The target was a DUF2158 domain-containing protein from Hymenobacter montanus, possibly a single domain of it: MTMFAVGDTVKLKSGSPVMTVAEVEGDEVVCIWFDKSQQNKQRFPAATLIKNKPRTGSSTIVPIRPPSRHSY

The starting binder was an antibody Fv: VH: QVQLQQSGAEVKKPGESLKISCEASGYSSSYFSIGWVRQMPGKGLEWMGIIHTVLDDTRYSPPFQGQVTITADRSITTAYLEWSSLKASDTAMYYCARDVVSVRKGGLVPWGQGTLVTVSS VL: DIQMTQSPDSLAVSLGERATINCESSQTVVQSLTGENYLAWYQQKPGQPPKLLISWASTRASGVPDRFSGSGSGTSFTLTISSLQAEDVAVYYCQQFLRDPQTFGQGTRLEIK

Folding the sequences together gives this model.
Amino acid sequence: MTMFAVGDTVKLKSGSPVMTVAEVEGDEVVCIWFDKSQQNKQRFPAATLIKNKPRTGSSTIVPIRPPSRHSY
Amino acid sequence: QVQLQQSGAEVKKPGESLKISCEASGYSSSYFSIGWVRQMPGKGLEWMGIIHTVLDDTRYSPPFQGQVTITADRSITTAYLEWSSLKASDTAMYYCARDVVSVRKGGLVPWGQGTLVTVSS
Amino acid sequence: DIQMTQSPDSLAVSLGERATINCESSQTVVQSLTGENYLAWYQQKPGQPPKLLISWASTRASGVPDRFSGSGSGTSFTLTISSLQAEDVAVYYCQQFLRDPQTFGQGTRLEIK
Repeated sequence: MTMFAVGDTVKLKSGSPVMTVAEVEGDEVVCIWFDKSQQNKQRFPAATLIKNKPRTGSSTIVPIRPPSRHSY
Repeated sequence: QVQLQQSGAEVKKPGESLKISCEASGYSSSYFSIGWVRQMPGKGLEWMGIIHTVLDDTRYSPPFQGQVTITADRSITTAYLEWSSLKASDTAMYYCARDVVSVRKGGLVPWGQGTLVTVSS
Repeated sequence: DIQMTQSPDSLAVSLGERATINCESSQTVVQSLTGENYLAWYQQKPGQPPKLLISWASTRASGVPDRFSGSGSGTSFTLTISSLQAEDVAVYYCQQFLRDPQTFGQGTRLEIK
């Protein structure tokens, strides 16, 4: 299970806009994102999310994502 | 459990400024989302706006855009509603409420007890 | 903006009888990603702040008696009180929380007949 913190940027594993974590309650992660000027807010199971890694510059070593130890 | 405590009733004159507060307790996080709701005497509920402190994002219903300011202080888990110049038509009950999106709860819960604002000459 | 319209504006129902309150939205209140209805019902008793009764169109909030139920989907929703009690005298509001500005219905005043 990936641990998320308020303020993290995330996406759905299946694909989505970049979202911001607003709350974490157990296995529920509440995310906010914008479509044009429209705010959207929704909860997702933690298991459906992956952290979004913003670009760190022109020279990076991409971190290897830890193997999943459990499934949703 | 989260509780919301609002500041006490206010009696003001037109043109005066006012800032009322909504203090959250029982939170496990310093980030919160608090909405404000107006209820004019004998009338229904009007959603005024919301602040999401995780993004420092504030949204207003159009009638309230430019008429009030919603702010927050994360260090004391408190949201504020402010008028720079009150009008008699601002006389109403003002509620704060936590904006929640979880499996069991969706909507505004809990609500503060309300702050009665009376604006008269 | 999503407009919420309740019907009726008021009703009187005998103790023990069924009360039905309707709510229509001008646009869908369904989140396209999840299929969930972002629709809540509130009860406001005289002199009190509103109280959340129903979330997600049909989920009772903690401590709400099972005589309260919500149903509907998309744009048309119903709050039902299966056996009216004296303490149910209140104004009831529906609310969409899918889109900002969030919006309430105009309210339905429920009285004992």

Binder residues are labelled HC (heavy chain) or LC (light chain), unlabelled residues belong to the target, and numbering is sequential along each chain. The site lay mainly on strands, combining hydrophobic residues (Val6, Ile32, Trp33, Phe34), acidic ones (Glu23, Glu28) and a polar stretch from Gln38 to Arg43. Binding was never measured: every structure and outcome here was computed.

Step 1 introduced HC Ser29Asp + HC Ser33Lys + HC Ser102Arg + LC Leu33Trp, and the predicted hold on the target loosened. The serines had only grazed the target, while LC Leu33 had rested against Trp33. The variant could not be placed reliably, leaving the cause unresolved, although a lysine at HC 33 may have been repelled by nearby Lys41.

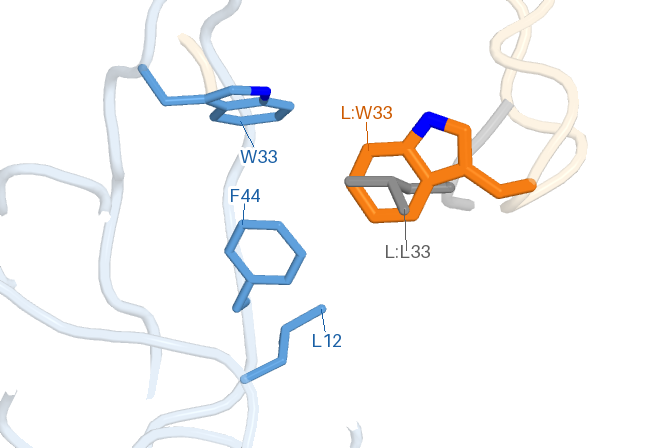
LC Leu33Trp overlaid on the earlier pose near Leu12, Trp33 and Phe44, with the old side chain gray, the new one orange and target residues blue. In every panel, a dashed line is a polar contact in that particular model; the text goes by what most predictions agree on, which may be fewer bonds.

As a result of HC Ser29Leu + HC Arg59Thr + LC Leu33Asp + LC Tyr38Met in step 2, predicted affinity was lost. HC Arg59 had contacted Phe34 and the Ser37 backbone, and LC Tyr38 had hydrogen-bonded to Gln42 and the Lys41 backbone. No dependable pose emerged, but threonine lacks arginine's reach and methionine lacks tyrosine's hydroxyl.

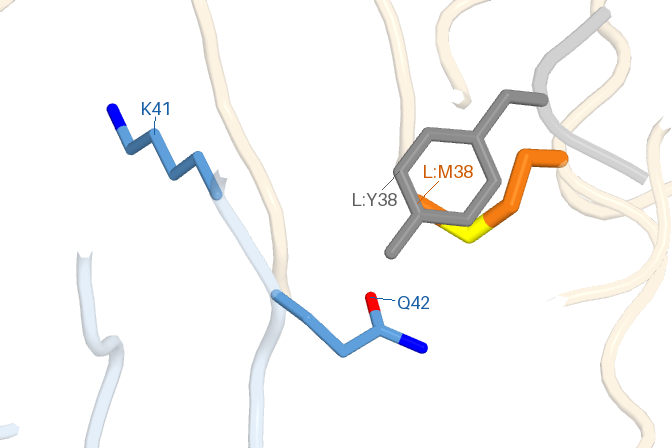
LC Tyr38Met beside Lys41 and Gln42.

In step 3, the expected affinity of the HC His52Met + HC Asp99Thr + LC Leu33Thr + LC Asp100Tyr variant decreased sharply. HC His52 and LC Asp100 had hydrogen-bonded to Gln39, and HC Asp99 had formed a salt bridge with Lys41. The new pose was uncertain, though neutral threonine could not have kept that charge pairing.

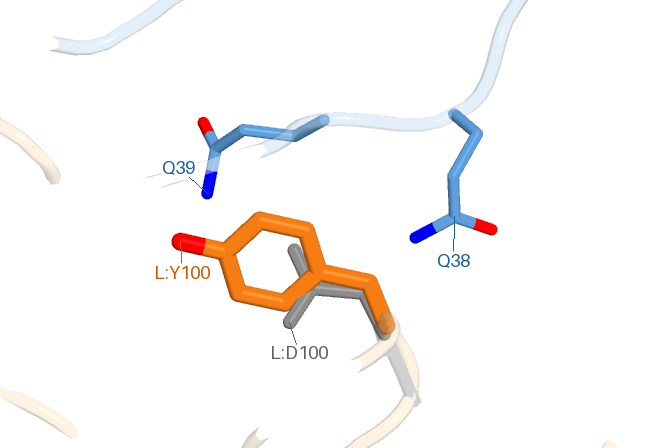
LC Asp100Tyr overlaid on the earlier pose near Gln38 and Gln39.

For HC Asp57Tyr + LC Tyr38Asp, in step 4, modelled binding persisted roughly unchanged. HC Tyr57 kept the contact with Phe34 and added Gln39, whereas LC Asp38 retained the bond to Gln42 but not to the Lys41 backbone. These changes may have offset one another, and the starting design remained the current lead.

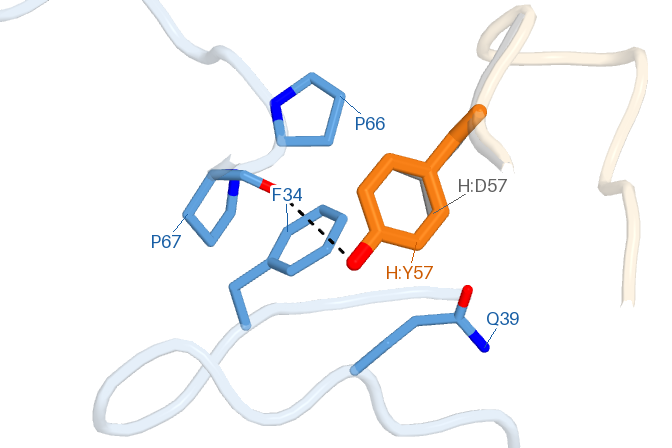
HC Asp57Tyr near Phe34 and Gln39, with the old binder overlaid on the new pose.

With HC His52Asn + LC Asp100Ser, step 5 gave higher predicted affinity than the current lead. Both positions gave up hydrogen bonds to Gln39, which bonded to HC Asp57 instead. HC Asn52 stayed against Ile32, LC Ser100 met Tyr72, and LC Gln31 gained contact with Trp33. The smaller side chains may have let the surfaces settle together, and both were carried forward.

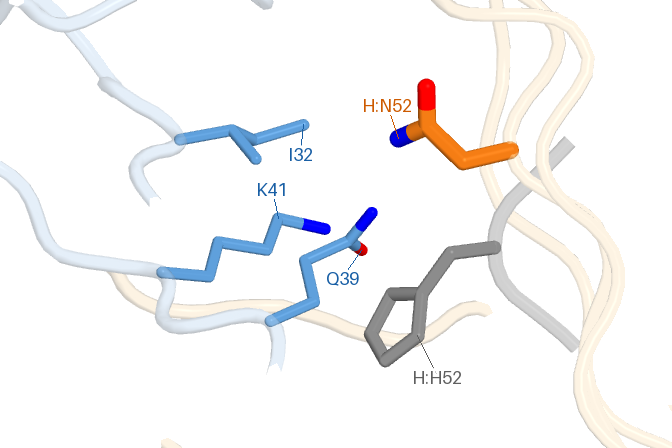
HC His52Asn among Ile32, Gln39 and Lys41.

Step 6 combined HC Ser33Asp + HC Asp57Asn + HC Gly107Lys + LC Arg99Lys, and the predicted outcome was a gain of affinity. Where serine had only brushed Lys41, HC Asp33 formed a salt bridge, albeit close to the like charge of Glu23. HC Asn57 preserved the bond to Gln39, LC Lys99 still lay against Gln38, and HC Lys107 made no lasting contact. The salt bridge was a plausible but untested explanation, and all four substitutions entered the current lead.

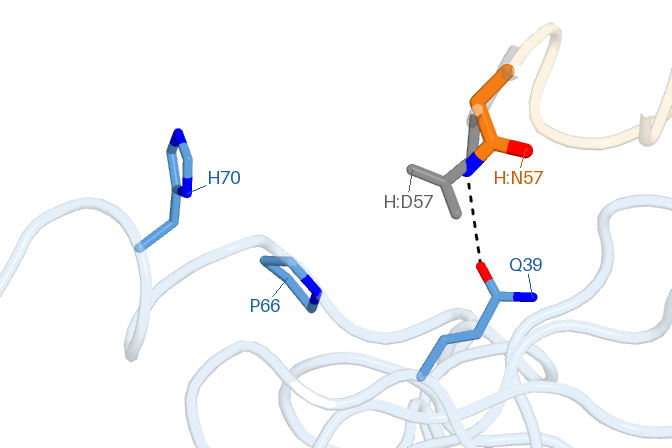
HC Asp57Asn near Gln39, Pro66 and His70.

Step 7 introduced LC Leu33His + LC Lys99Ser, and the modelled grip became much looser. LC Leu33 had been nestled against Leu12, Ser16 and Trp33, and LC Lys99 against Gln38. The variant had no trustworthy pose; histidine may have suited that largely hydrophobic patch poorly, or serine may have been too short.

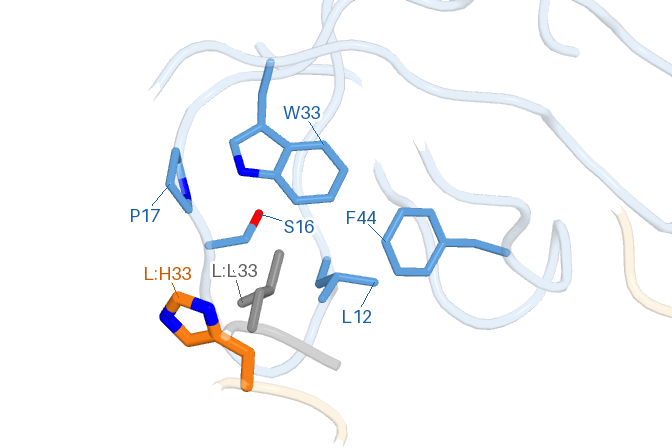
LC Leu33His overlaid on the earlier pose near Leu12, Ser16, Trp33 and Phe44.

Through HC Val100Pro + LC Tyr38Asn in step 8, predicted affinity was gained. LC Asn38 bonded to Gln42, whereas the tyrosine had reached the Lys41 backbone. Nearby, LC Gln31 gained contact with Gln42 and LC Leu33 with Phe44. Neither residue at HC 100 touched the target consistently, so any benefit from proline was presumably indirect, perhaps a stiffer CDR-H3. This variant became the current lead.

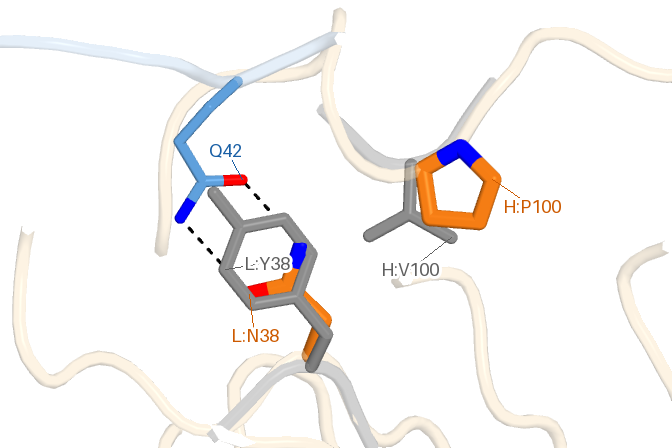
LC Tyr38Asn and HC Val100Pro with Gln42, the old binder overlaid on the new pose.

In step 9, the computed affinity of the HC Leu55Tyr + HC Ser102Pro variant fell steeply. HC Tyr55 kept Ile32 and Phe34 and extended to Ile64 and Pro66. HC Pro102 lay against Glu23 and Val30 but lost serine's hydrogen bond to Lys41. The backbone bond from HC Val101 to Arg43 and the salt bridge from HC Arg104 to Glu25 also disappeared, suggesting that added packing could not compensate for a disturbed CDR-H3.

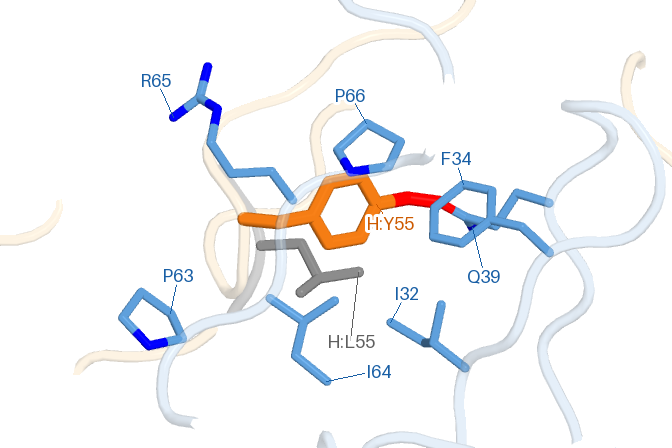
HC Leu55Tyr among Ile32, Phe34, Ile64 and Pro66.

For HC Asp33Val + HC Val54Ile + HC Leu55Gln + HC Asp99Trp, in step 10, predicted binding deteriorated severely. Both aspartates had paired with Lys41, HC Val54 had covered Val6 and Ala22, and HC Leu55 had covered Ile32 and Phe34. No reliable pose was obtained, but removing Lys41's acidic partners and putting an amide on a hydrophobic patch were both plausible costs.

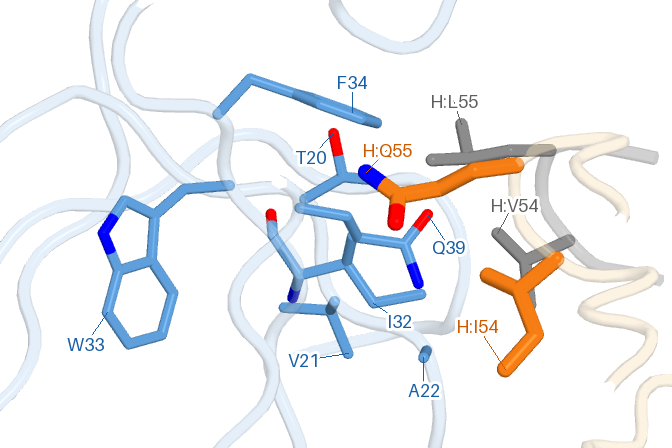
HC Leu55Gln and HC Val54Ile overlaid on the earlier pose near Ala22, Ile32 and Phe34.

With HC Tyr31His + HC Asp33Glu + LC Thr34Asn + LC Asn38Arg, step 11 gave far lower expected affinity than the current lead. HC His31 still touched Val6, HC Glu33 still paired with Lys41, and LC Arg38 bonded to Gln42 and the Lys41 backbone. LC Asn34, however, scarcely reached Gln42, losing threonine's hydrogen bond there and its packing against Phe44. Bonds from HC Val101 to Arg43 and HC Ser102 to Lys41 also vanished, so the damage may have been distributed.

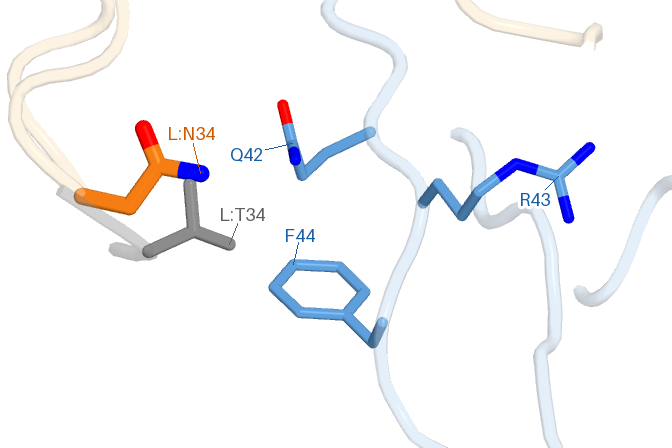
LC Thr34Asn beside Gln42, Arg43 and Phe44.

Step 12 combined HC Asp33Glu + HC Arg98Tyr, and the predicted outcome was a large loss of affinity. HC Glu33 retained the salt bridge to Lys41, while HC Tyr98 lost arginine's salt bridge to Glu23 and found no stable replacement. Leaving Glu23 unpaired near an acidic binder residue was a likely penalty, although the longer glutamate could also have contributed.

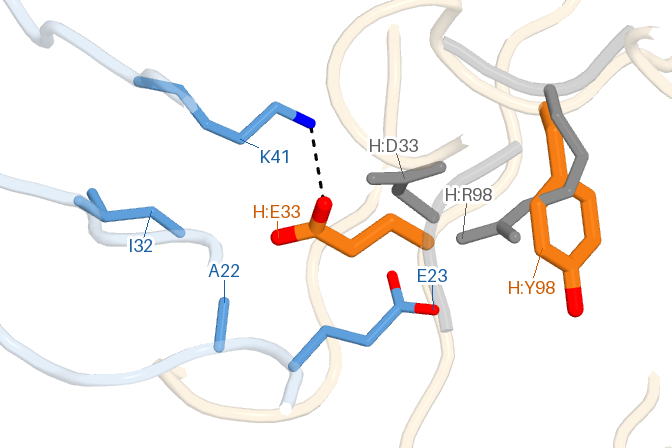
HC Asp33Glu and HC Arg98Tyr near Glu23 and Lys41.

Step 13 introduced HC Val101Thr + LC Thr34Ile, and the computed hold weakened. HC Thr101 kept the backbone bond to Arg43 but lost valine's packing against Lys41 and Gln42. LC Ile34 still packed against Gln42 and Phe44 but had no hydroxyl to bond with Gln42. Similar shape was apparently insufficient when polarity changed.

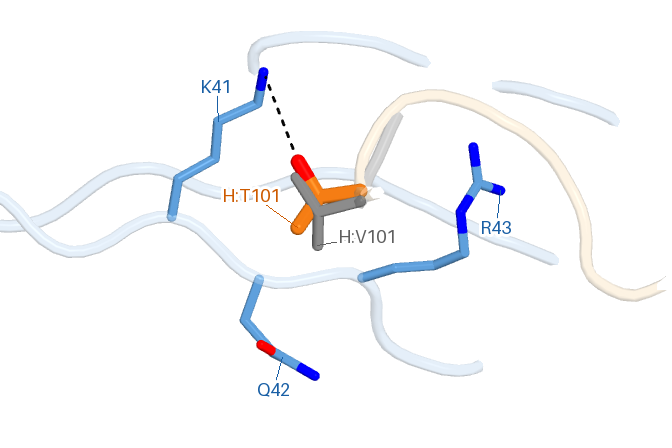
HC Val101Thr beside Lys41, Gln42 and Arg43.

As a result of HC Arg98Lys + LC Gln31Ile in step 14, much predicted affinity was lost. Lysine preserved the salt bridge to Glu23, and isoleucine the packing against Trp33 and Gln42. The neighbouring LC Thr34 lost its hold on Gln42, which may have mattered, but the contacts did not fully explain so large a decline.

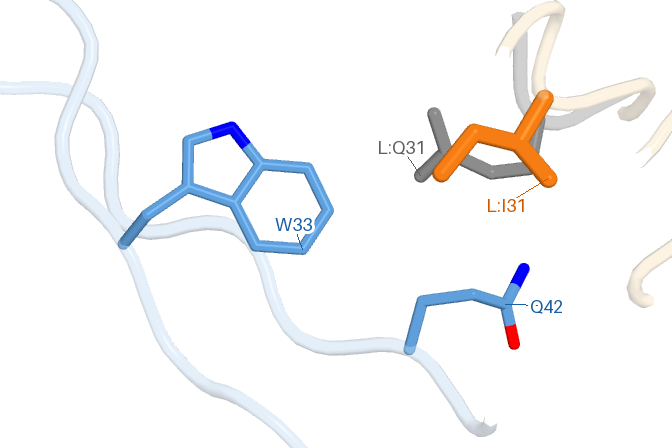
LC Gln31Ile against Trp33 and Gln42.

In step 15, the modelled affinity of the HC Arg104Lys + LC Ser100Gly variant was approximately maintained. HC Arg104 had formed salt bridges with Glu25, Asp27 and Glu28, whereas lysine merely rested against Glu25. LC 100 only skimmed Gln38 either way. Those salt bridges may have been worth little, or positive charge nearby may have sufficed. Neither substitution was retained.

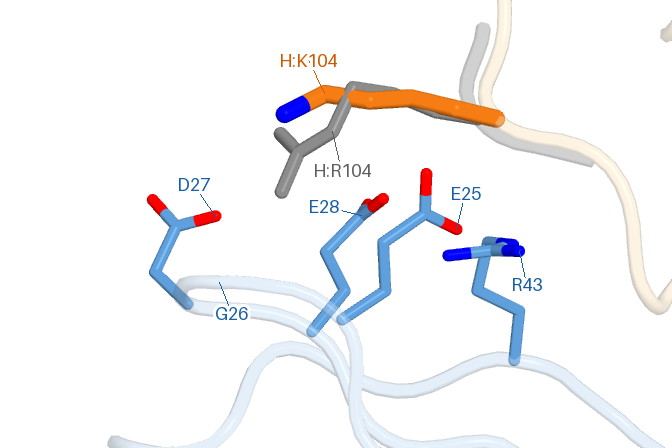
HC Arg104Lys near Glu25, Asp27 and Glu28.

For HC Arg59Asn + HC Val101Tyr + HC Ser102Asp + LC Trp56Tyr, in step 16, predicted binding worsened greatly. HC Asn59 added a hydrogen bond to Gln39, and LC Tyr56 contacted Arg43 in place of Gln42. HC 101 and HC 102 both lost their backbone bonds to Arg43, and HC Asp102 traded the bond to Lys41 for a position near negatively charged Glu23. Repulsion and poorer pairing with the strand were plausible causes.

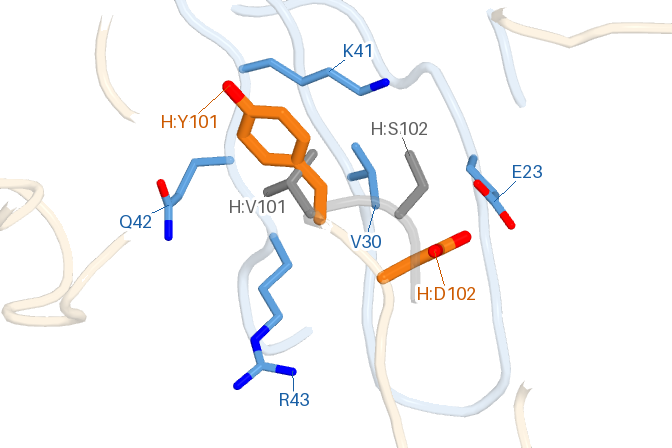
HC Val101Tyr and HC Ser102Asp near Glu23, Lys41, Gln42 and Arg43.

With HC Val54His + HC Val103Asp, step 17 gave lower computed affinity than the current lead. Histidine kept Val6 but lost Ala22. HC Asp103 gained a backbone bond to Arg43, which valine had hardly contacted, while HC Val101 lost its own and HC Ser102 switched from Lys41 to Glu23. The loop may have shifted into a less favourable arrangement.

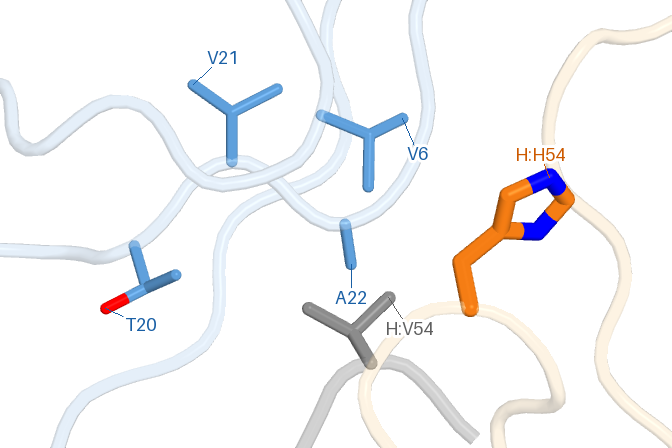
HC Val54His near Val6, Thr20 and Ala22.

Step 18 combined LC Leu33Tyr + LC Asn38Glu, and the predicted outcome was a major loss of affinity. Tyrosine kept Leu12, Trp33 and Phe44 and added Ser16, and glutamate still bonded to Gln42. Yet hydrogen bonds from LC Thr34 to Gln42 and HC Ser102 to Lys41 were lost, so the larger side chains may have displaced their neighbours.

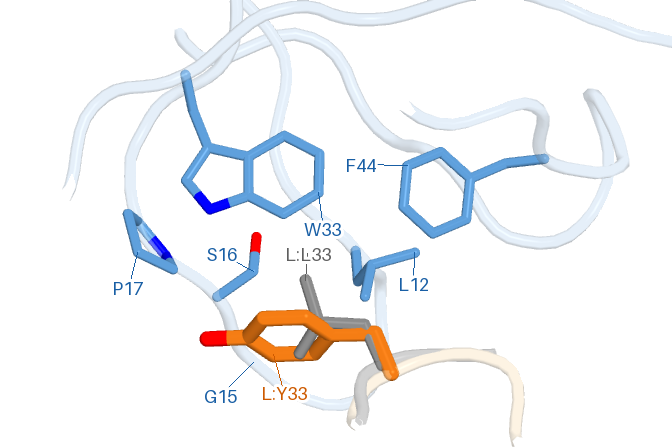
LC Leu33Tyr among Leu12, Ser16, Trp33 and Phe44.

The best design overall was that of step 8: VH: QVQLQQSGAEVKKPGESLKISCEASGYSSSYFDIGWVRQMPGKGLEWMGIINTVLDNTRYSPPFQGQVTITADRSITTAYLEWSSLKASDTAMYYCARDPVSVRKGKLVPWGQGTLVTVSS VL: DIQMTQSPDSLAVSLGERATINCESSQTVVQSLTGENNLAWYQQKPGQPPKLLISWASTRASGVPDRFSGSGSGTSFTLTISSLQAEDVAVYYCQQFLKSPQTFGQGTRLEIK

It carried HC Ser33Asp + HC His52Asn + HC Asp57Asn + HC Val100Pro + HC Gly107Lys + LC Tyr38Asn + LC Arg99Lys + LC Asp100Ser. Its predicted binding was far better than that of the starting design, with moderate confidence in the modelled interface.

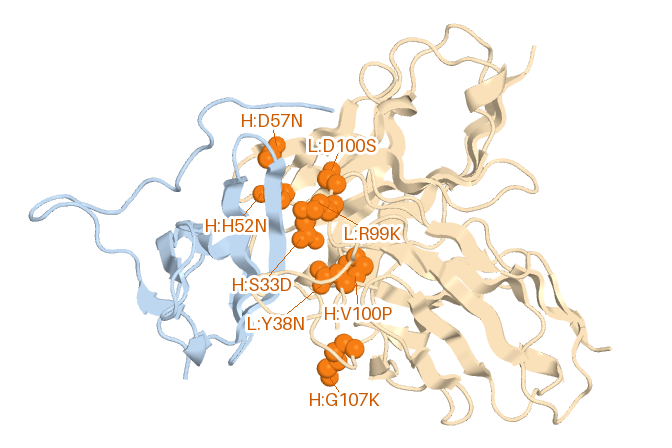
The final complex, with the target pale blue, the binder pale orange and side chains that differ from the start as orange spheres.

Because substitutions always came in groups, the preferences of individual positions remained inferences. The predictions favoured a binder organised around Lys41, Gln42 and Arg43: aspartates at HC 33 and HC 99 paired with Lys41, valine and serine at HC 101 and HC 102 bonded to Arg43 through the backbone, and small polar residues, LC Thr34 and LC Asn38, bonded to Gln42. They also favoured arginine at HC 98 opposite Glu23 and compact asparagines at HC 52 and HC 57, beside Ile32 and Gln39. The hydrophobic patches suited aliphatic side chains: HC Val54 on Val6 and Ala22, HC Leu55 on Ile32 and Phe34, and LC Leu33 on Leu12, Trp33 and Phe44. HC 104 and LC 100 appeared more tolerant. The predictions argued against replacing LC Leu33 with aromatic or polar residues, removing the charged partners of Lys41 or Glu23, adding acid at HC 102, and gaining new contacts at the expense of the hydrogen bonds along the Lys41 to Arg43 strand.